Scientist: The target is the Knr4/Smi1-like domain-containing protein from Paenibacillus elgii: MKWKPLDSTIGEDEIRAVESEYSIQFPPLFKAFLMSYHYVSLQFDNVEVDGEYIGDCRFIELPSLSSEERLQPLDFLINAWEPLLSAGYVPFAECEDSQGPVCFDTMRRQEDGDCPVVWFLHDHLHELGEEMSRNRDYLAPCVRPIFGSFKEMMTVLCSREAAAEDTEE

The starting nanobody, numbered sequentially, is: EVQLVESGGGLVQAGGSLRLSCVASGIIVEKYVMAWYRQPPGNERDWVATIYEDFIKYADSVKGRFTVSRDNAKNTLYLQMNSLEPEDTATYYCWDFQNYIWGQGTLVTVSS

Predicted complex (target, then binder):
């Protein structure tokens, strides 16, 4: 994964608006990532967790450059998985083929503001339903830890992208 | 209370170098996600570089010319700017992603 500035990037006010609206606090490195990229269509390779793979997962897409628009990609993903927010899980990526959302676990926020990264199987969330998905105790069997922090996630993904560039370019 | 104080700006000729400092209080630079931004006259702030522990990233426009570093004993963030160009003229700010704190900025003017 490469960090690069674009002609327009998501600004601090847009991030603050989402944080205020949903009463959440994103990990600082995730905010640095958002404020450094205009558009994110990155995906990560298959990650095996307890014999299951997550793959073809994409970070949220930034909104259109229309200045009248709301913070579409950030709040679209949050609204799509809103019950998890009540349980302290903040979605920031989604995976294709009904694999489910990737979230920050903000109830386990570390001293530096970073959060563990977890994944939920779509089918397990569907079986629970919206009411039960608001409760961490009912969610606990569905949670799949994948990274201990967003820093760990980004360190792994950047290392894999560097190796891929050496072979593909 | 968190405070960030930039210094080291000034007038320099194209091709020259400057080293900016950002002295922090109320946070520990070693543990926080910190960045340098710059605001050219009449323009919006542009990202320059981010540092978090050993994780460091640069904007393409400064890569190879600018180096971010820190001195943990002095709780200070640095920006070493080499091969300066007139397009680097801007007010330079350090930034704290946890607390949303900007410094007051330090002006760098690069003359042709």
């Amino acid at each position: 994964m490469k960090w690069k500035p674009l002609d327009s990037t998501i600004g601090e006010d847009e991030i603050r608006a989402v944080e205020s609206e949903y009463s959440i606090q994103f990990p600082p490195l995730f905010k640095a990532f958002l404020m450094s990229y205009h558009y994110v269509s990155l995906q990560f390779d298959n990650v095996e967790v307890d014999g299951e793979y997550i793959g073809d997962c994409r970070f949220i897409e930034l909104p259109s450059l229309s200045s009248e628009e709301r913070l579409q990609p950030l709040d679209f993903l949050i609204n799509a998985w809103e019950p998890l927010l009540s349980a302290g899980y903040v979605p920031f990526a989604e995976c294709e083929d009904s694999q489910g959302p990737v979230c920050f676990d903000t109830m386990r926020r570390q001293e530096d503001g970073d959060c563990p990264v977890v994944w939920f199987l779509h089918d397990h969330l569907h079986e629970l339903g919206e009411e039960m998905s608001r409760n961490r105790d009912y969610l606990a069997p569905c949670v799949r830890p994948i990274f201990g922090s967003f820093k760990e996630m980004m360190t792994v993904l950047c290392s894999r992208e560097a190796a891929a560039e050496d072979t593909e370019e | 209370e968190v405070q960030l104080v930039e210094s080291g700006g000034g007038l320099v000729q194209a091709g020259g170098s400057l080293r900016l400092s950002c002295v922090a209080s109320g946070i520990i630079v070693e543990k926080y996600v910190m960045a340098w931004y710059r605001q050219p006259p009449g323009n919006e702030r542009d990202w320059v570089a981010t540092i978090y522990e050993d994780f460091i990233k640069y904007a393409d426009s400064v890569k190879g010319r600018f180096t971010v570093s820190r001195d943990n004993a002095k709780n200070t963030l640095y920006l070493q700017m080499n091969s300066l160009e007139p397009e680097d003229t801007a007010t330079y700010y350090c930034w704290d992603f946890q607390n949303y704190i900007w410094g007051q900025g330090t002006l760098v003017t690069v003359s042709s």

Colleague: All structures and binding outcomes here are predicted by a model, not measured.

Scientist: What do the binder mutations Tyr52 to Ser and Phe55 to Leu do?

Colleague: Computed binding drops sharply. Both original CDR2 rings rest on target Leu29, with Tyr52 also hydrogen bonding to target Asp112 and Phe55 covering Met154 and Cys158. Smaller side chains probably leave this patch underfilled.

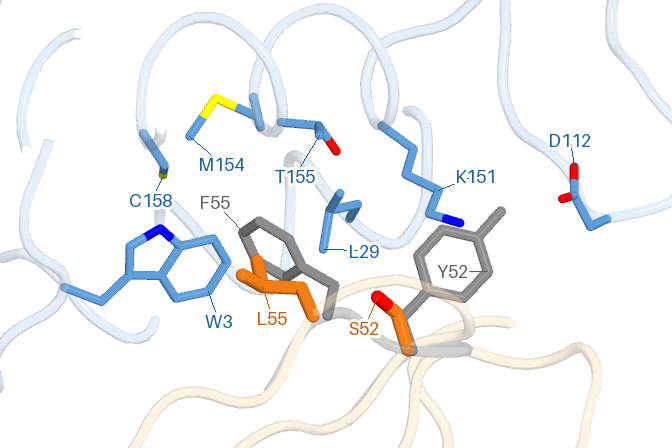
Binder Tyr52 to Ser and Phe55 to Leu on the earlier pose, with old side chains gray, new ones orange, and target residues, including Leu29 and Met154, blue. Each close-up shows one of several predicted models, with close polar atoms joined by dashes; the text counts only contacts that most of the models share.

Scientist: And Asp54 to Asn, Tyr58 to Ile and Phe97 to Ile?

Colleague: That mutant ranks far worse. Asn cannot keep Asp54's salt bridge to target Lys151, and Ile lacks the CDR3 ring lying across target Pro28, Lys31, Ala32 and Met35. Either loss could matter; Tyr58 has no lasting contact.

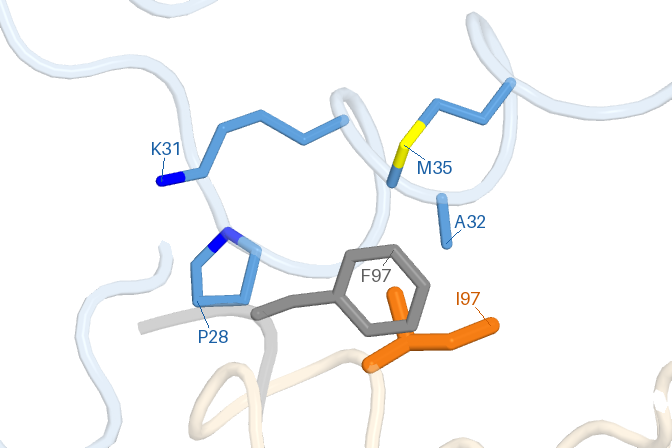
Binder Phe97 to Ile beside target Pro28, Lys31, Ala32 and Met35.

Scientist: What about Val33 to Ile with Tyr100 to Phe?

Colleague: It is much less likely to bind, by the model. Phe lacks the hydroxyl that suits Tyr100 to hydrogen bonding with target Glu19 and Lys31. Ile may also crowd Val33's place against target Pro28 and Leu29.

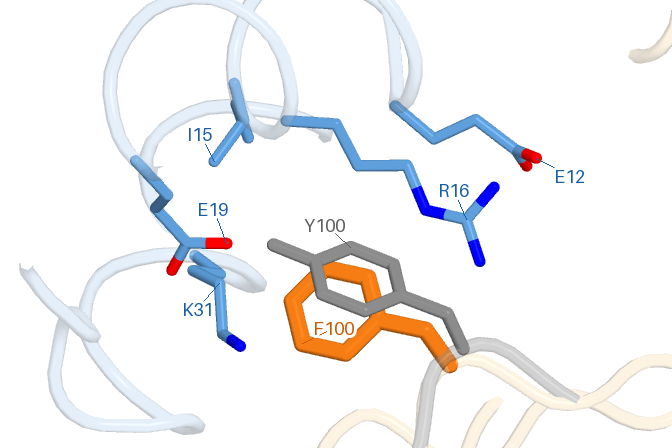
Binder Tyr100 to Phe on the earlier pose, near target Glu19 and Lys31.

Scientist: Phe97 to Tyr and Gln98 to Asn?

Colleague: Computed binding goes up greatly, and this becomes the reference for further mutations. Tyr97 keeps Phe's contacts, while the shorter Asn98 stays against target Pro28 and adds a hydrogen bond to the backbone of Asp112. That bond may anchor CDR3, though neither mutation is tested alone.

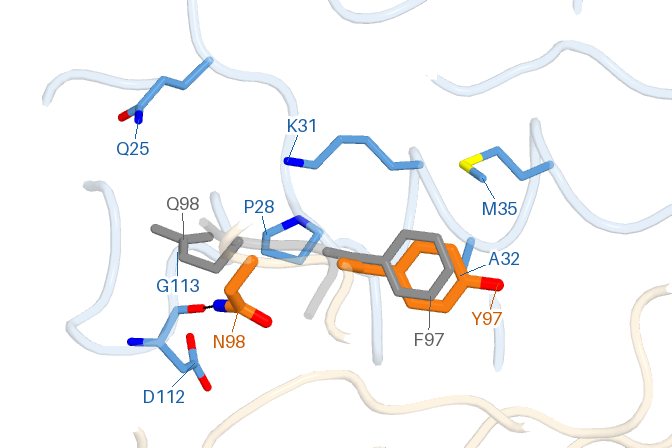
Binder Phe97 to Tyr and Gln98 to Asn near target Pro28 and Asp112.

Scientist: How do Asp54 to Met, Asn98 to Phe and Tyr100 to Glu fare?

Colleague: They are computed to be strongly unfavorable. They remove the side chains bonding to target Lys151 and Asp112, and replace a ring with an acid near target Glu12 and Glu19, which probably repel it.

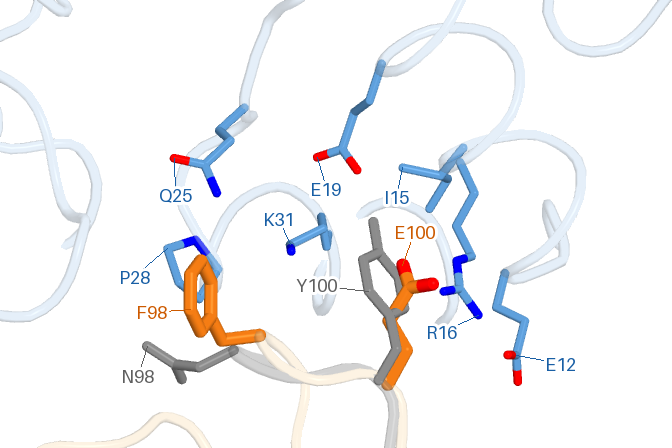
Binder Asn98 to Phe and Tyr100 to Glu on the earlier pose, near target Glu12, Glu19 and Pro28.

Scientist: And the binder's Lys31 to Asn, with Tyr52 to Asp?

Colleague: The pair ranks far worse. In the reference, binder Lys31 forms a salt bridge with target Glu111, and Tyr52 touches target Leu29, Asp112 and Lys151. Losing these may be responsible, but the mutant cannot be placed reliably.

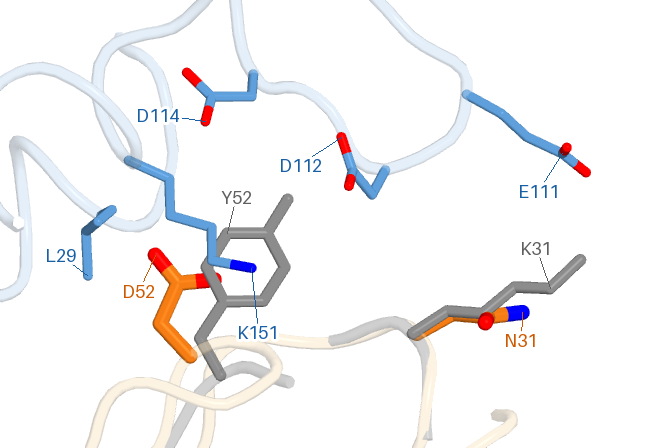
Binder Lys31 to Asn and Tyr52 to Asp on the earlier pose, near target Glu111, Asp112 and Lys151.

Scientist: What about Ile28 to Thr, Val29 to Ile and Lys57 to Leu?

Colleague: This ranks better and is the new reference. Lys57 only grazes target Cys158, whereas Leu settles against target Tyr37, plausibly a better hydrophobic match. Binder positions 28 and 29 make no steady contact either way, so any contribution from them is unexplained.

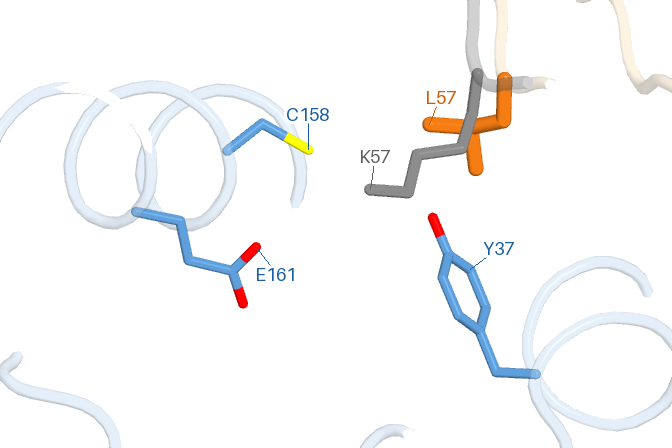
Binder Lys57 to Leu near target Tyr37, Cys158 and Glu161.

Scientist: Tyr52 to Ile and Tyr97 to Met?

Colleague: Computed binding falls steeply. Ile cannot supply Tyr52's hydrogen bond to target Asp112, and flexible Met may cover the helical surface from target Pro28 to Met35 less well than a flat ring.

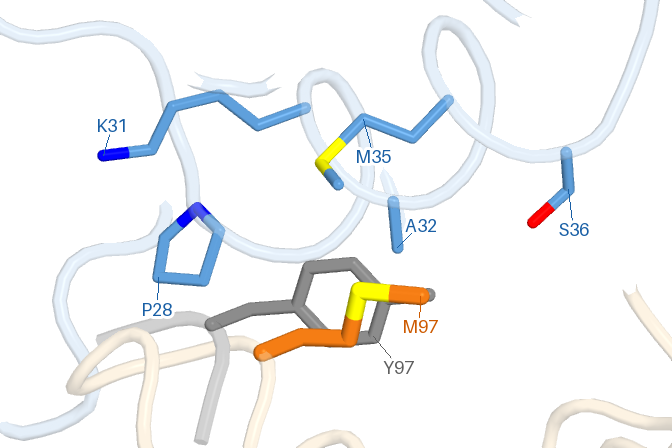
Binder Tyr97 to Met beside target Pro28, Ala32 and Met35.

Scientist: What happens with Tyr52 to Asp and Tyr97 to Phe?

Colleague: The mutant ranks worse. Asp52 gains a salt bridge to target Lys151 but gives up Leu29 and Asp112, while binder Phe55 now also touches Lys151. Phe97 keeps Tyr's contacts, and it is unclear which mutation is costly.

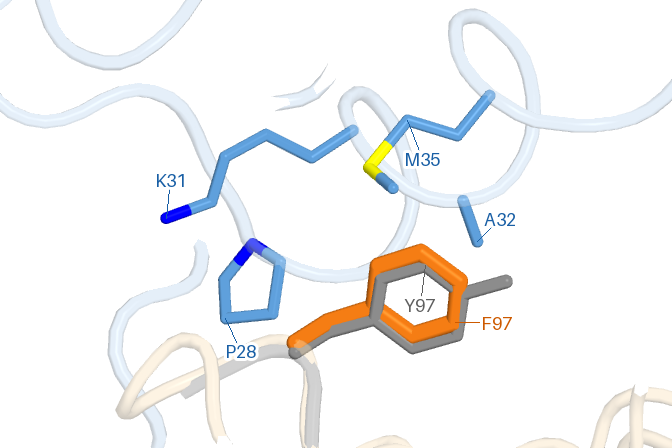
Binder Tyr97 to Phe beside target Pro28, Lys31 and Met35.

Scientist: And Phe55 to Gly with Tyr97 to His?

Colleague: By the model, binding is far less likely. Gly leaves no side chain to cover target Leu29, Met154 and Cys158. His offers a smaller, more polar ring to Tyr97's largely nonpolar site, possibly adding to the loss.

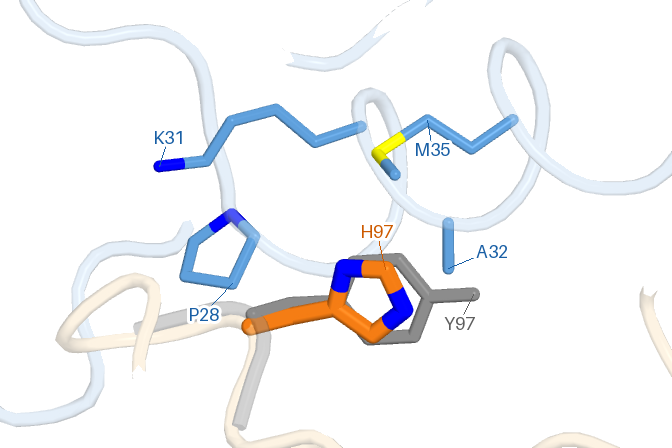
Binder Tyr97 to His on the earlier pose, near target Pro28, Ala32 and Met35.

Scientist: Suppose Tyr52, Glu53 and Tyr97 all go to Trp?

Colleague: That is computed to be highly unfavorable. Replacing Glu53 removes a like charge near target Asp112, but also a salt bridge to Lys151. The bulky indoles may not fit where the tyrosines sit.

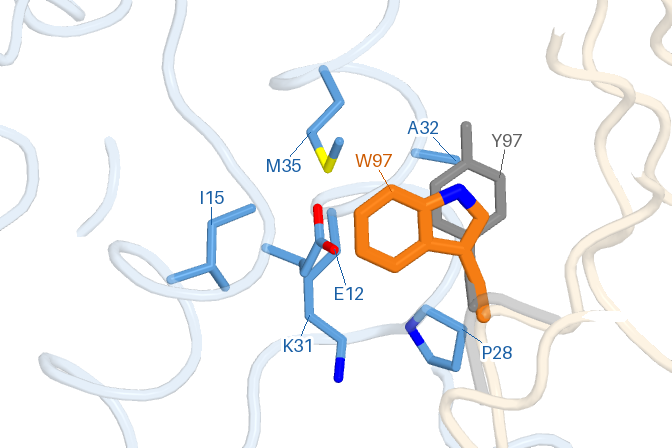
Binder Tyr97 to Trp near target Ile15, Pro28 and Met35.

Scientist: The binder's Lys31 to Asp, with Tyr100 to Asn?

Colleague: It ranks far worse. Asn is probably too short to replace Tyr100 against target Glu12, Arg16, Glu19 and Lys31. The binder's Lys31 only brushes target Asp112, but an acid there could be repelled.

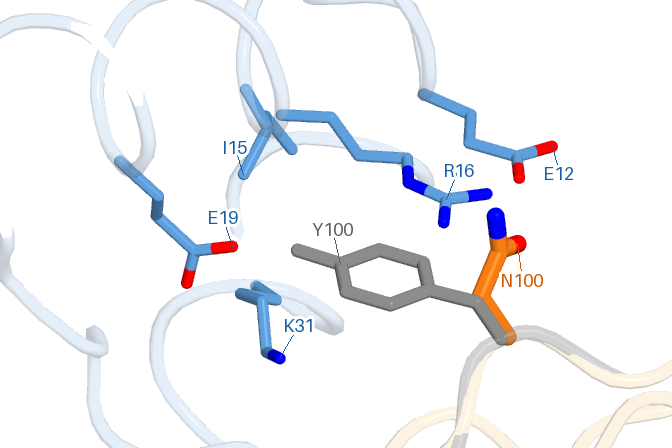
Binder Tyr100 to Asn on the earlier pose, near target Arg16, Glu19 and Lys31.

Scientist: How about binder Lys31 to Asn and Asn98 to Glu?

Colleague: Computed binding goes down. Position 31 stays peripheral, while Glu98 keeps target Pro28 but loses the hydrogen bond to Asp112's backbone, a plausible cause. Binder Tyr52 also slips off target Leu29.

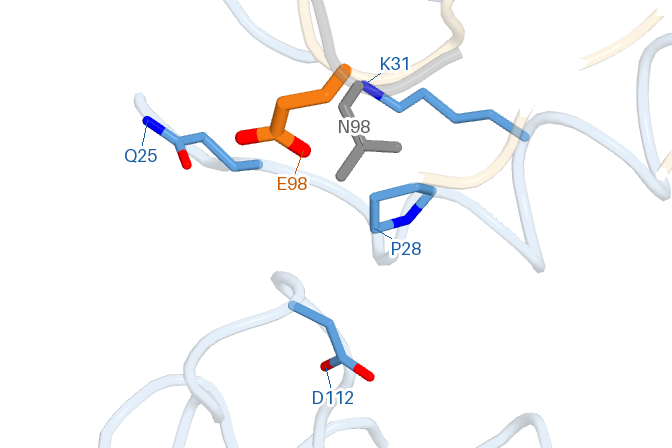
Binder Asn98 to Glu near target Pro28 and Asp112.

Scientist: Val33 to Tyr, Leu57 to Asp and Trp95 to Val?

Colleague: Together they are computed to be very unfavorable. Tyr may be too large against target Pro28 and Leu29, Asp puts charge where Leu meets target Tyr37, and Val probably cannot span target Glu12 and Met35 as Trp95 does.

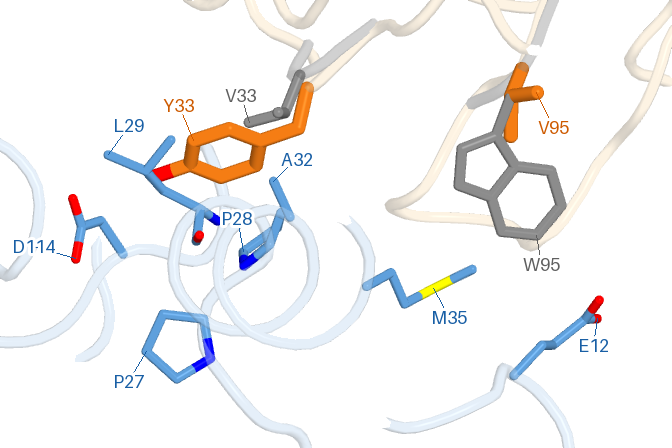
Binder Val33 to Tyr and Trp95 to Val on the earlier pose, near target Glu12, Pro28 and Met35.

Scientist: What do Val33 to Thr, Phe55 to Leu and Tyr100 to Trp give?

Colleague: A mutant less likely to bind, by the model. Thr keeps Val's contacts, but Leu55 loses target Met154 and Cys158. Trp100 gains target Ile15 and Met35 while losing the hydrogen bonds to Glu19 and Lys31, and binder Trp95 leaves Met35. The added packing apparently doesn't compensate.

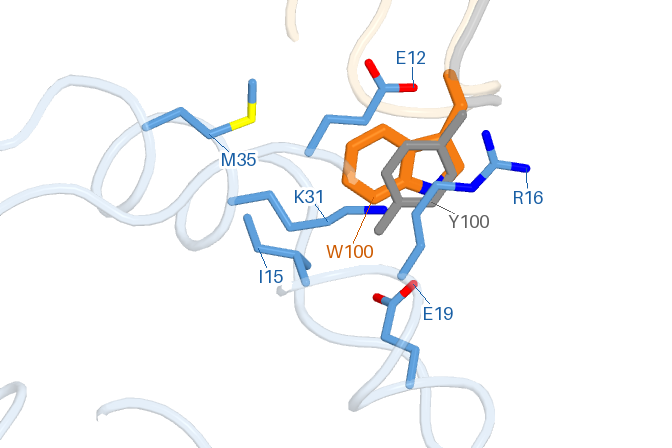
Binder Tyr100 to Trp near target Ile15, Glu19, Lys31 and Met35.

Scientist: And Val33 to Ile with Tyr100 to Leu?

Colleague: Computed binding drops a long way. Leu offers neither ring nor hydroxyl to the charged target residues around Tyr100. As in the earlier pairing with Phe100, crowding by Ile33 could share the blame.

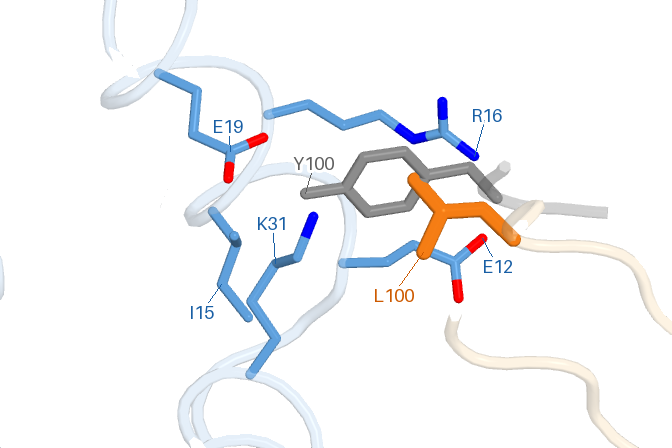
Binder Tyr100 to Leu near target Arg16, Glu19 and Lys31.

Scientist: What about Tyr32 to His and Tyr52 to Asp?

Colleague: This ranks better and becomes the reference. Asp52 again trades target Leu29 and Asp112 for a salt bridge to Lys151. Binder Phe55 gains target Phe33 and Lys151, and binder Leu57 also reaches Phe33. Position 32 has no steady contact before or after. Since the other Asp52 mutants rank worse, its value seems to depend on the surrounding sequence.

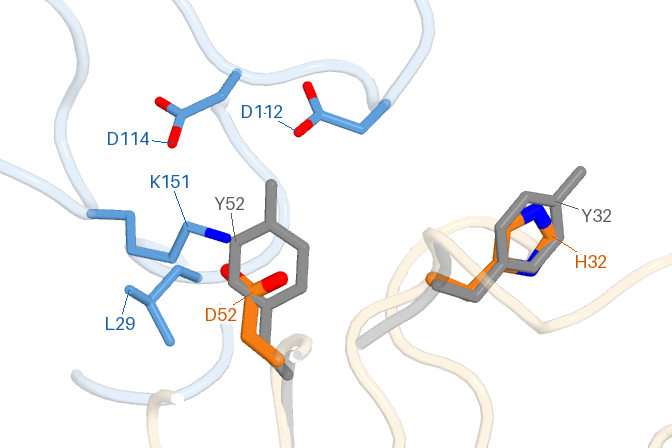
Binder Tyr32 to His and Tyr52 to Asp, with target Leu29, Asp112 and Lys151.

Scientist: Which design is best overall?

Colleague: That reference, which ranks far better than the start. It carries Thr28, Ile29, His32, Asp52, Leu57, Tyr97 and Asn98: EVQLVESGGGLVQAGGSLRLSCVASGITIEKHVMAWYRQPPGNERDWVATIDEDFILYADSVKGRFTVSRDNAKNTLYLQMNSLEPEDTATYYCWDYNNYIWGQGTLVTVSS

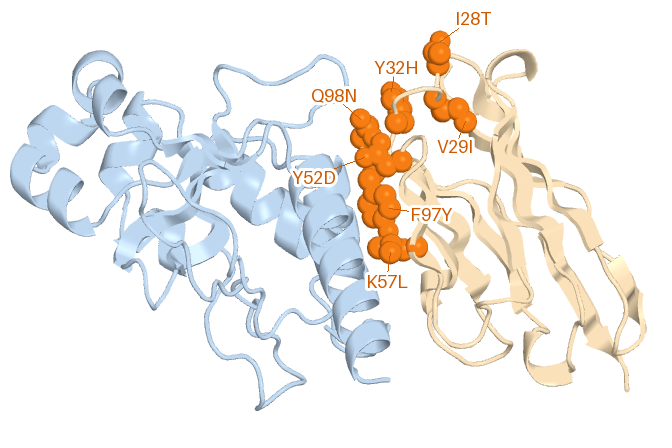
The final complex, with the target pale blue, the binder pale orange and mutated side chains as orange spheres.

Scientist: So what does this target want from a binder?

Colleague: In CDR3, the predictions favor aromatics against the target's helices: Trp95 on Glu12 and Met35, Tyr97 across Pro28, Lys31, Ala32 and Met35, and Tyr100 hydrogen bonding to Glu19 and Lys31. A short amide at 98 reaches the backbone of target Asp112. Framework Trp47 and Trp102, never varied, hydrogen bond to target Ser36 and Glu12.

Elsewhere they favor compact Val33 against target Pro28 and Leu29, hydrophobic Phe55 and Leu57 around target Phe33, and CDR2 acids near target Lys151, with Asp52 depending on context. They disfavor shrinking the rings at binder positions 55, 95, 97 and 100, enlarging 33, or giving up the hydrogen bonds at 98 and 100. Because every mutant combines mutations, each of these preferences is an inference.